# Side-chain replacements in a minibinder against a phage integrase

The target is a phage integrase from Rhodobacterales.

Target sequence: MPKVKARPKHHKAMDWRCVPAFYADLKARNAMAAKALMFTCLTGSRTGEVLGLRWEEIDLEAGLWTCPAIRMKTGDDHRVPLTDEMVAIIEPLRAMQSEFVFEGQKRNKPLSNMSMLMLLRRMQVEGVTVHGFRSTFRDWASAPHLVRSKHGARISGIRMWQRHLTTMAS

Starting binder sequence: GLRELKRELRELLTEEEFERFLRMAEEEREFAAEELRGNGPFTAEEFMEVALEMFIELVRRDPEAFRRKLRRVRR

Predicted complex (target, then binder):
């Protein structure tokens, strides 16, 4: 039986080669949505994972973000190493004394998902959604020029991706 | 465009659910405007296009969870 053609199932993604210039533009902005998008770019995480990020999930001493299983599609805890760039983004936000790392307009409320999406639209990044950065990270990590380490390939890929972004954005 | 996206979402929801979506989107537009004020204003059309695309995807992925969320929105 032929299938009815459905809408595309994948979010549109930015070409990973364009991400460093995009990241530099975000860095020049003074808005919580820009900080959340920088963190999204660096981690390749889903929108809900970043917007729902609570300080209790962050261990600055160990340099680790643990997104609890209850918030993950997989049902397993998801651990993201916190690099120096990630820490530089979030550590100053601790002074706001919010439950959420990226606090929205109202106290102790998360930043709205729409604010991230609207900022993308304003920056004229058409055809790219916040969810699409997850695909951008995977495309970069799969590039033929990159050799993955056997040990902690996902963690190594995140560190290499972040180094690439920060080096090319400067 | 916007007209096509509205038609698509309306086909996925009841009339009452669609009206609740519109109220939820308007409330979120106000918060988004405040959160982005340092980056210039945006139009209601710009916001609605993004909101419709996002909610169409949410409804298709998990329609029952989305509908439960809408029932909590005041009329």
């Amino acid at each position: 039986m032929p299938k009815v053609k459905a809408r595309p199932k994948h979010h549109k993604a930015m070409d990973w080669r364009c991400v460093p210039a995009f990241y530099a533009d975000l860095k020049a902005r003074n808005a919580m949505a820009a900080k959340a998008l920088m963190f999204t770019c660096l981690t390749g995480s889903r929108t809900g994972e970043v917007l729902g990020l609570r300080w209790e999930e962050i261990d600055l001493e160990a340099g680790l973000w643990t997104c609890p299983a209850i918030r993950m599609k997989t049902g397993d805890d998801h651990r993201v190493p916190l690099t120096d760039e990630m820490v530089a983004i979030i550590e100053p936000l601790r002074a706001m004394q919010s439950e959420f790392v990226f606090e929205g307009q109202k106290r102790n409320k998360p930043l709205s998902n729409m604010s991230m999406l609207m900022l993308l639209r304003r920056m004229q990044v058409e055809g790219v959604t916040v969810h699409g950065f997850r695909s951008t990270f995977r495309d970069w990590a799969s590039a033929p020029h990159l050799v993955r380490s056997k040990h902690g390939a996902r963690i190594s890929g995140i560190r290499m991706w972040q180094r690439h972004l920060t080096t090319m954005a400067s | 465009g916007l007209r096509e996206l509205k038609r698509e979402l309306r086909e996925l929801l009841t009339e009452e659910e669609f009206e609740r979506f519109l109220r939820m989107a308007e409330e979120e537009r106000e918060f988004a405007a405040e959160e982005l004020r340092g980056n210039g204003p945006f139009t209601a059309e710009e916001f609605m296009e993004v909101a419709l695309e996002m909610f169409i995807e949410l409804v298709r992925r998990d329609p029952e969870a989305f509908r439960r969320k809408l029932r909590r929105v005041r009329r």

All structures and binding outcomes described here are computed rather than measured.

## Helices 2 and 3 and their connecting loop

Phe47→Val, in binder helix 3, is expected to weaken the complex relative to the starting design, which serves as the first baseline. Phe47 rests against target Met114 and Met118, whereas the valine variant yields no reliable bound structure. The short side chain probably cannot reach the methionine surface that the aromatic ring covers.

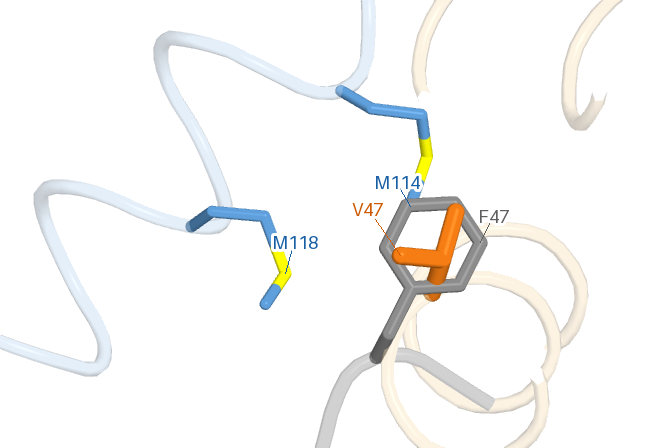
Phe47→Val beside target Met114 and Met118, with the old side chain in gray, the new one in orange and target residues in blue. Dashes in these pictures mark polar contacts in a single prediction; the text goes by what most predictions agree on, which may be fewer bonds.

With Phe42→Asp applied in the binder loop, binding is presumably reduced. Phe42 lies against target Met118 and Arg122, and the aspartate variant cannot be placed on the target with confidence. A carboxylate could in principle pair with the arginine, but it is likely a poor neighbor for the methionine.

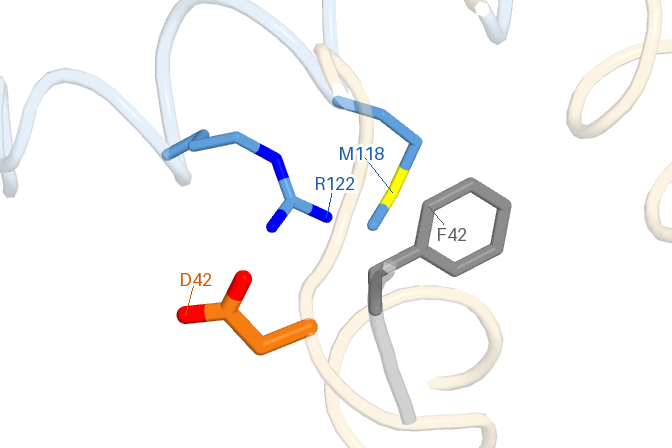
Phe42→Asp, overlaid on the earlier design's pose, with target Met118 and Arg122.

Relative to the baseline, Glu35→Asp in binder helix 2 is predicted to bind worse. Glu35 fits against target Gly104, Gln105, Leu111 and Ser115, and its hydrogen bonds reach the backbone of Gln105 and Ser112 as well as the Ser112 and Ser115 side chains. The variant's binding mode is uncertain. Aspartate keeps the charge but is a methylene shorter, which suggests that this site depends on reach.

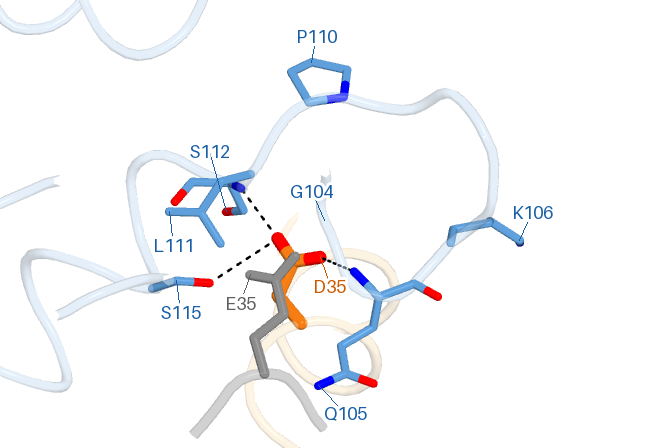
Glu35→Asp with target Gly104, Gln105, Leu111, Ser112 and Ser115.

The loop replacement Phe42→Trp is expected to weaken the complex. No dependable pose shows whether the indole takes over the contacts with target Met118 and Arg122. Aromatic character alone appears insufficient, perhaps because the larger ring is hard to accommodate. The starting design remains the baseline.

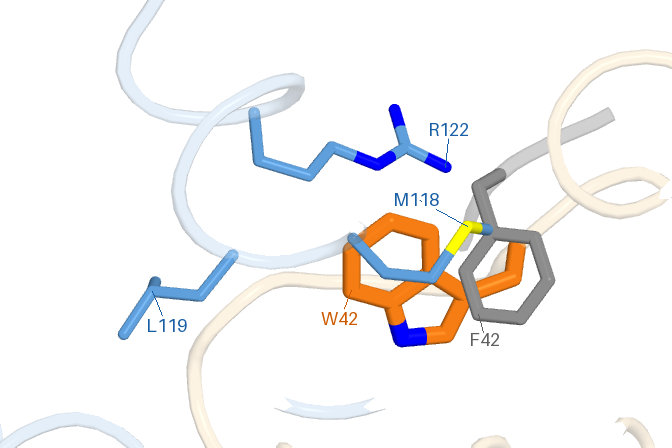
Phe42→Trp near target Met118, Leu119 and Arg122.

With Asn39→Glu applied in binder helix 2, predicted binding is greatly enhanced. Asn39 offers only a hydrogen bond to target Arg29. Glu39 forms a salt bridge with that arginine, lies against target Arg29, Ala31 and Leu119, and makes a backbone hydrogen bond to target Arg122. The gain plausibly comes from a complementary charge on a side chain long enough to touch the neighboring nonpolar residues. This variant becomes the baseline.

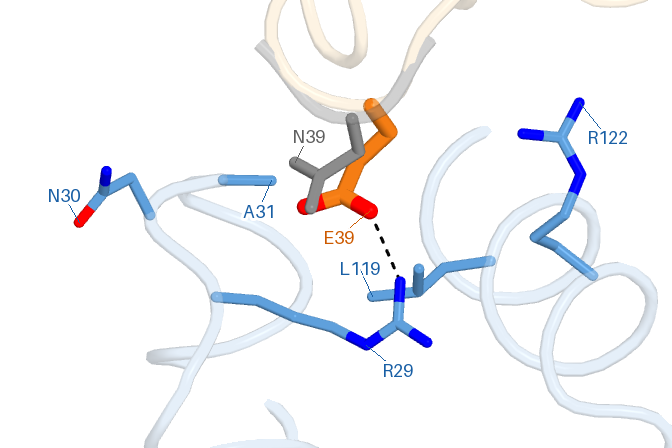
Asn39→Glu among target Arg29, Asn30, Ala31, Leu119 and Arg122.

Relative to the new baseline, Phe42→Val is predicted to bind about the same and is not carried forward. Valine still touches target Met118 but no longer Arg122. Elsewhere, binder Gly40 gains a backbone hydrogen bond to target Arg122 and binder Glu46 meets target Met118, while binder Ala32 loses target Met114. A smaller hydrophobic residue seems adequate here, possibly helped by these adjustments.

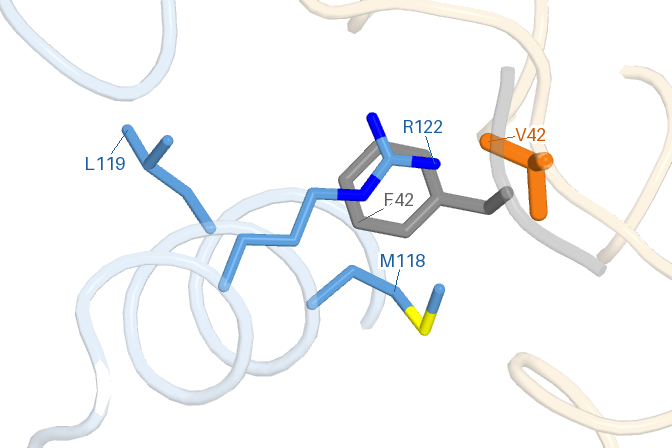
Phe42→Val with target Met118, Leu119 and Arg122.

Glu39→Asp is expected to weaken the complex. Aspartate keeps the salt bridge to target Arg29 and the backbone hydrogen bond to target Arg122, and even adds a salt bridge to the latter. However, it gives up the close fit against target Arg29, Ala31 and Leu119. In the binder loop, Gly40 gains a backbone hydrogen bond to target Arg122 as Phe42 loses contact with it. Glutamate's packing appears to be worth more than the extra polar interactions, and Glu39 stays.

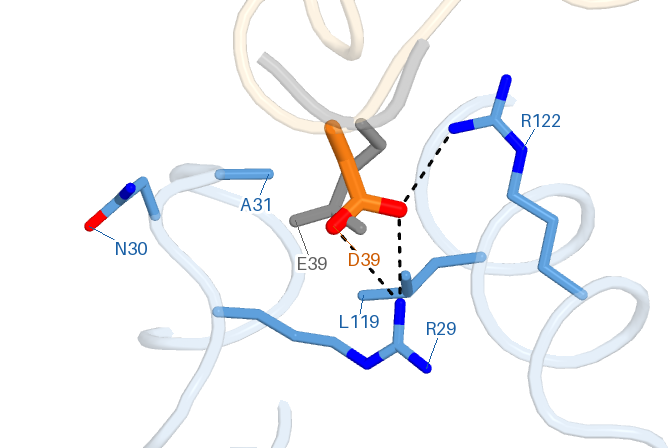
Glu39→Asp among target Arg29, Asn30, Ala31, Leu119 and Arg122.

With Phe42→His applied, modelled binding is sharply reduced. The baseline contacts with target Met118 and Arg122 cannot be traced in the variant, whose placement is unreliable. Since valine is tolerated, the polarity of the imidazole is a likelier cause than its smaller size.

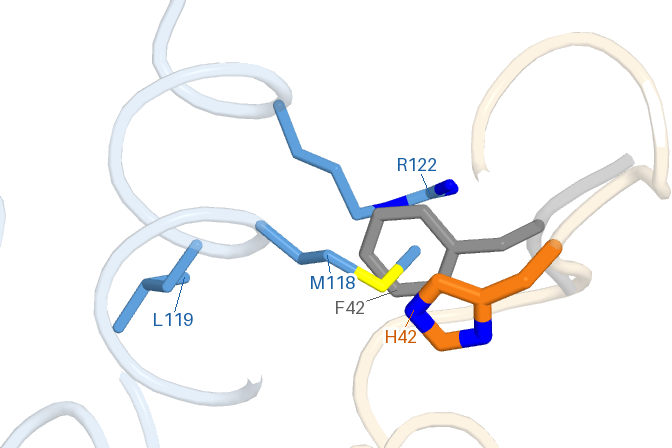
Phe42→His near target Met118, Leu119 and Arg122.

## Helices 1 and 2

Relative to the baseline, Phe31→Arg in binder helix 2 is predicted to bind better. Phe31 leans on target Gln105 and Lys106, whereas Arg31 lies against target Ser112. Binder Phe42 also loses its contact with target Arg122. A flexible, polar side chain may suit this polar target loop, although the contacts do not clearly explain the gain. Arg31 joins Glu39 in the baseline.

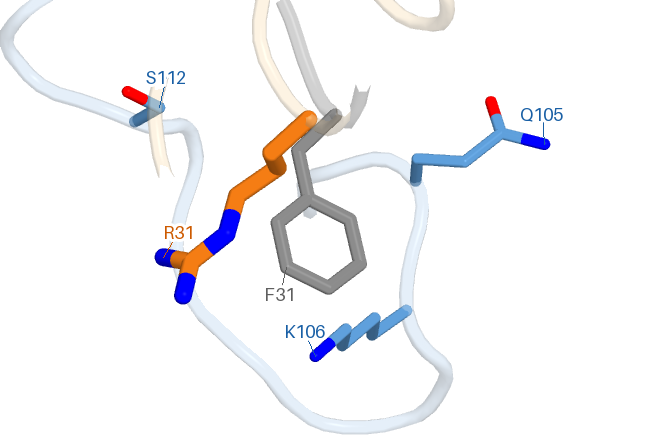
Phe31→Arg beside target Gln105, Lys106 and Ser112.

Glu8→Met, in binder helix 1, is expected to leave the strength of the complex essentially unchanged. Although Glu8 forms a salt bridge with target Arg7 in the starting design, it has no persistent target contact in the current baseline, and neither does methionine. The replacement is not kept.

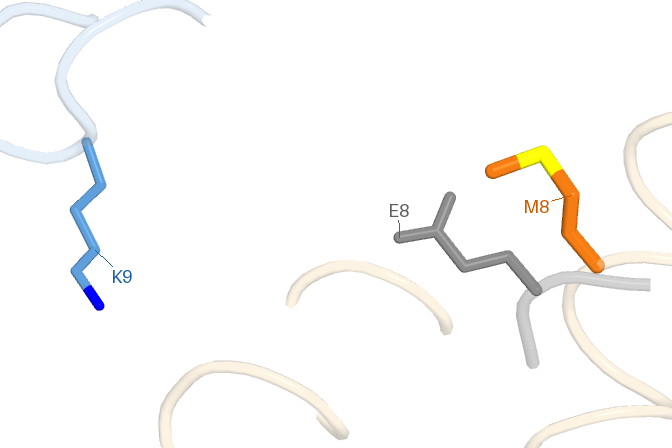
Glu8→Met with target Lys9.

With Glu35→Arg applied in helix 2, predicted binding is greatly reduced. In the baseline, Glu35 nestles against target Gly104, Gln105 and Leu111, with hydrogen bonds to target Ser115 and the backbone of Gln105 and Ser112. No trustworthy complex emerges for the variant. Arginine is bulkier, oppositely charged and a hydrogen-bond donor, so it probably cannot fill a site suited to a carboxylate acceptor.

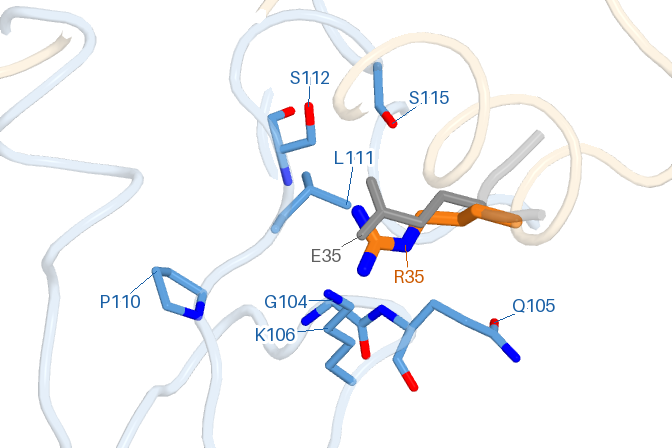
Glu35→Arg, overlaid on the earlier design's pose, with target Gly104, Gln105, Leu111, Ser112 and Ser115.

## Helix 3 and the preceding loop

Relative to the baseline, Arg61→Ala in binder helix 3 is predicted to bind about equally well. Arg61 only grazes target His131, and alanine makes no lasting contact, so the position appears peripheral. The baseline retains arginine.

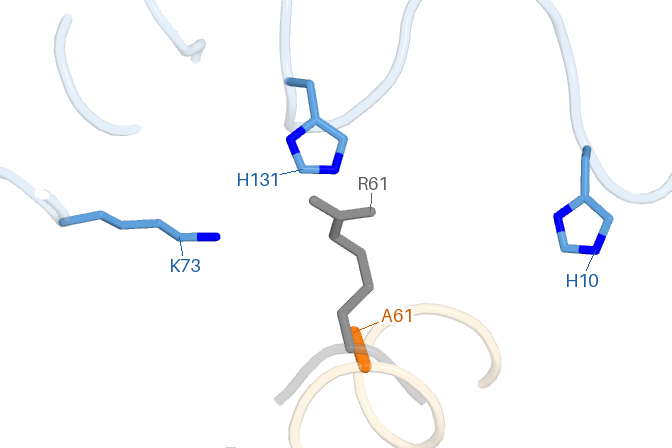
Arg61→Ala with target His10, Lys73 and His131.

Met54→Tyr, also in helix 3, is expected to strengthen the complex. Met54 contacts target Met114 and Leu117, while Tyr54 keeps Leu117 and exchanges Met114 for Asn113. A rigid ring with a polar tip may suit this boundary between nonpolar and polar surface, though no hydrogen bond is seen. Tyr54 is carried into the baseline.

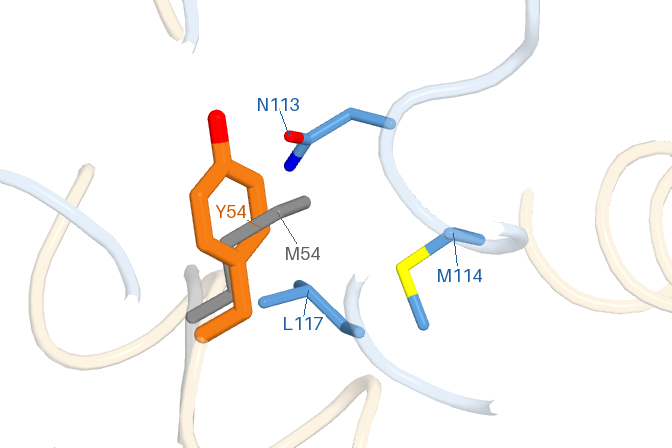
Met54→Tyr beside target Asn113, Met114 and Leu117.

With Phe42→Arg applied in the loop, binding is presumably reduced. The phenylalanine's contact with target Met118 disappears, and the new positive charge sits close to target Arg122. Binder Pro41 now touches target Met118 but loses its backbone hydrogen bond to Arg122, and binder Glu39 loses contact with target Ala31 and Leu119. Charge repulsion may unsettle both the loop and its neighbors. Phe42 stays.

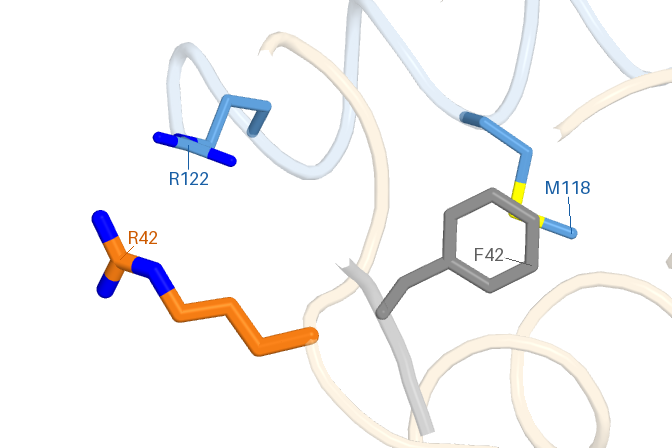
Phe42→Arg with target Met118 and Arg122.

Relative to the baseline, Ala51→Phe in helix 3 is predicted to bind about the same. Alanine just brushes target Met114, and phenylalanine makes fuller contact. That may add little because binder Phe47 and Val50 already cover this methionine. The replacement is not adopted.

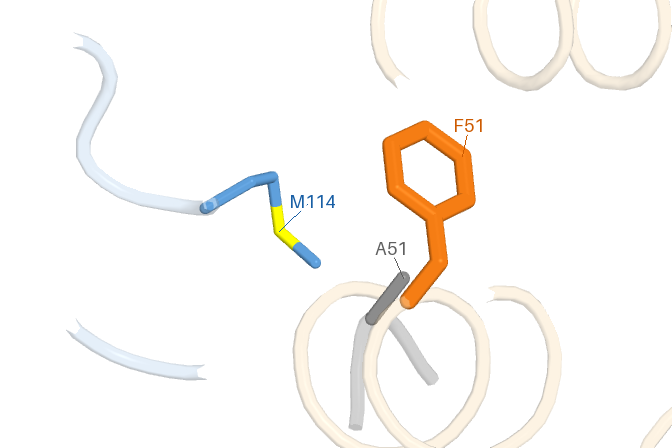
Ala51→Phe beside target Met114.

## The whole interface

The best design overall carries Phe31→Arg/Asn39→Glu/Met54→Tyr. It has a confidently modelled interface and is predicted to bind far better than the starting design.

Final binder sequence: GLRELKRELRELLTEEEFERFLRMAEEERERAAEELRGEGPFTAEEFMEVALEYFIELVRRDPEAFRRKLRRVRR

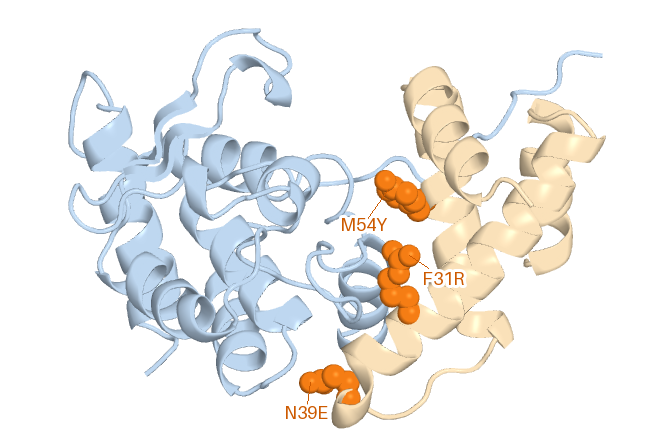
The final complex, with the target in pale blue, the binder in pale orange and the side chains that differ from the start as orange spheres.

The predictions favor glutamate at binder positions 35 and 39. Glu35 hydrogen-bonds to target Ser115 and the adjoining loop backbone, while Glu39 pairs with target Arg29 and rests on Ala31 and Leu119. Length appears to matter alongside charge, since aspartate is disfavored at both positions. Arginine is strongly disfavored at binder position 35, yet preferred to phenylalanine at position 31.

Along the target helix bearing Met114, Leu117 and Met118, the predictions favor nonpolar and aromatic cover, with phenylalanine over valine at binder position 47 and tyrosine over methionine at position 54. Binder position 42 is best served by a moderately sized hydrophobic side chain, phenylalanine or valine, and aspartate, arginine, histidine and tryptophan are best avoided there. The replacements tested at binder positions 8, 51 and 61 make little predicted difference.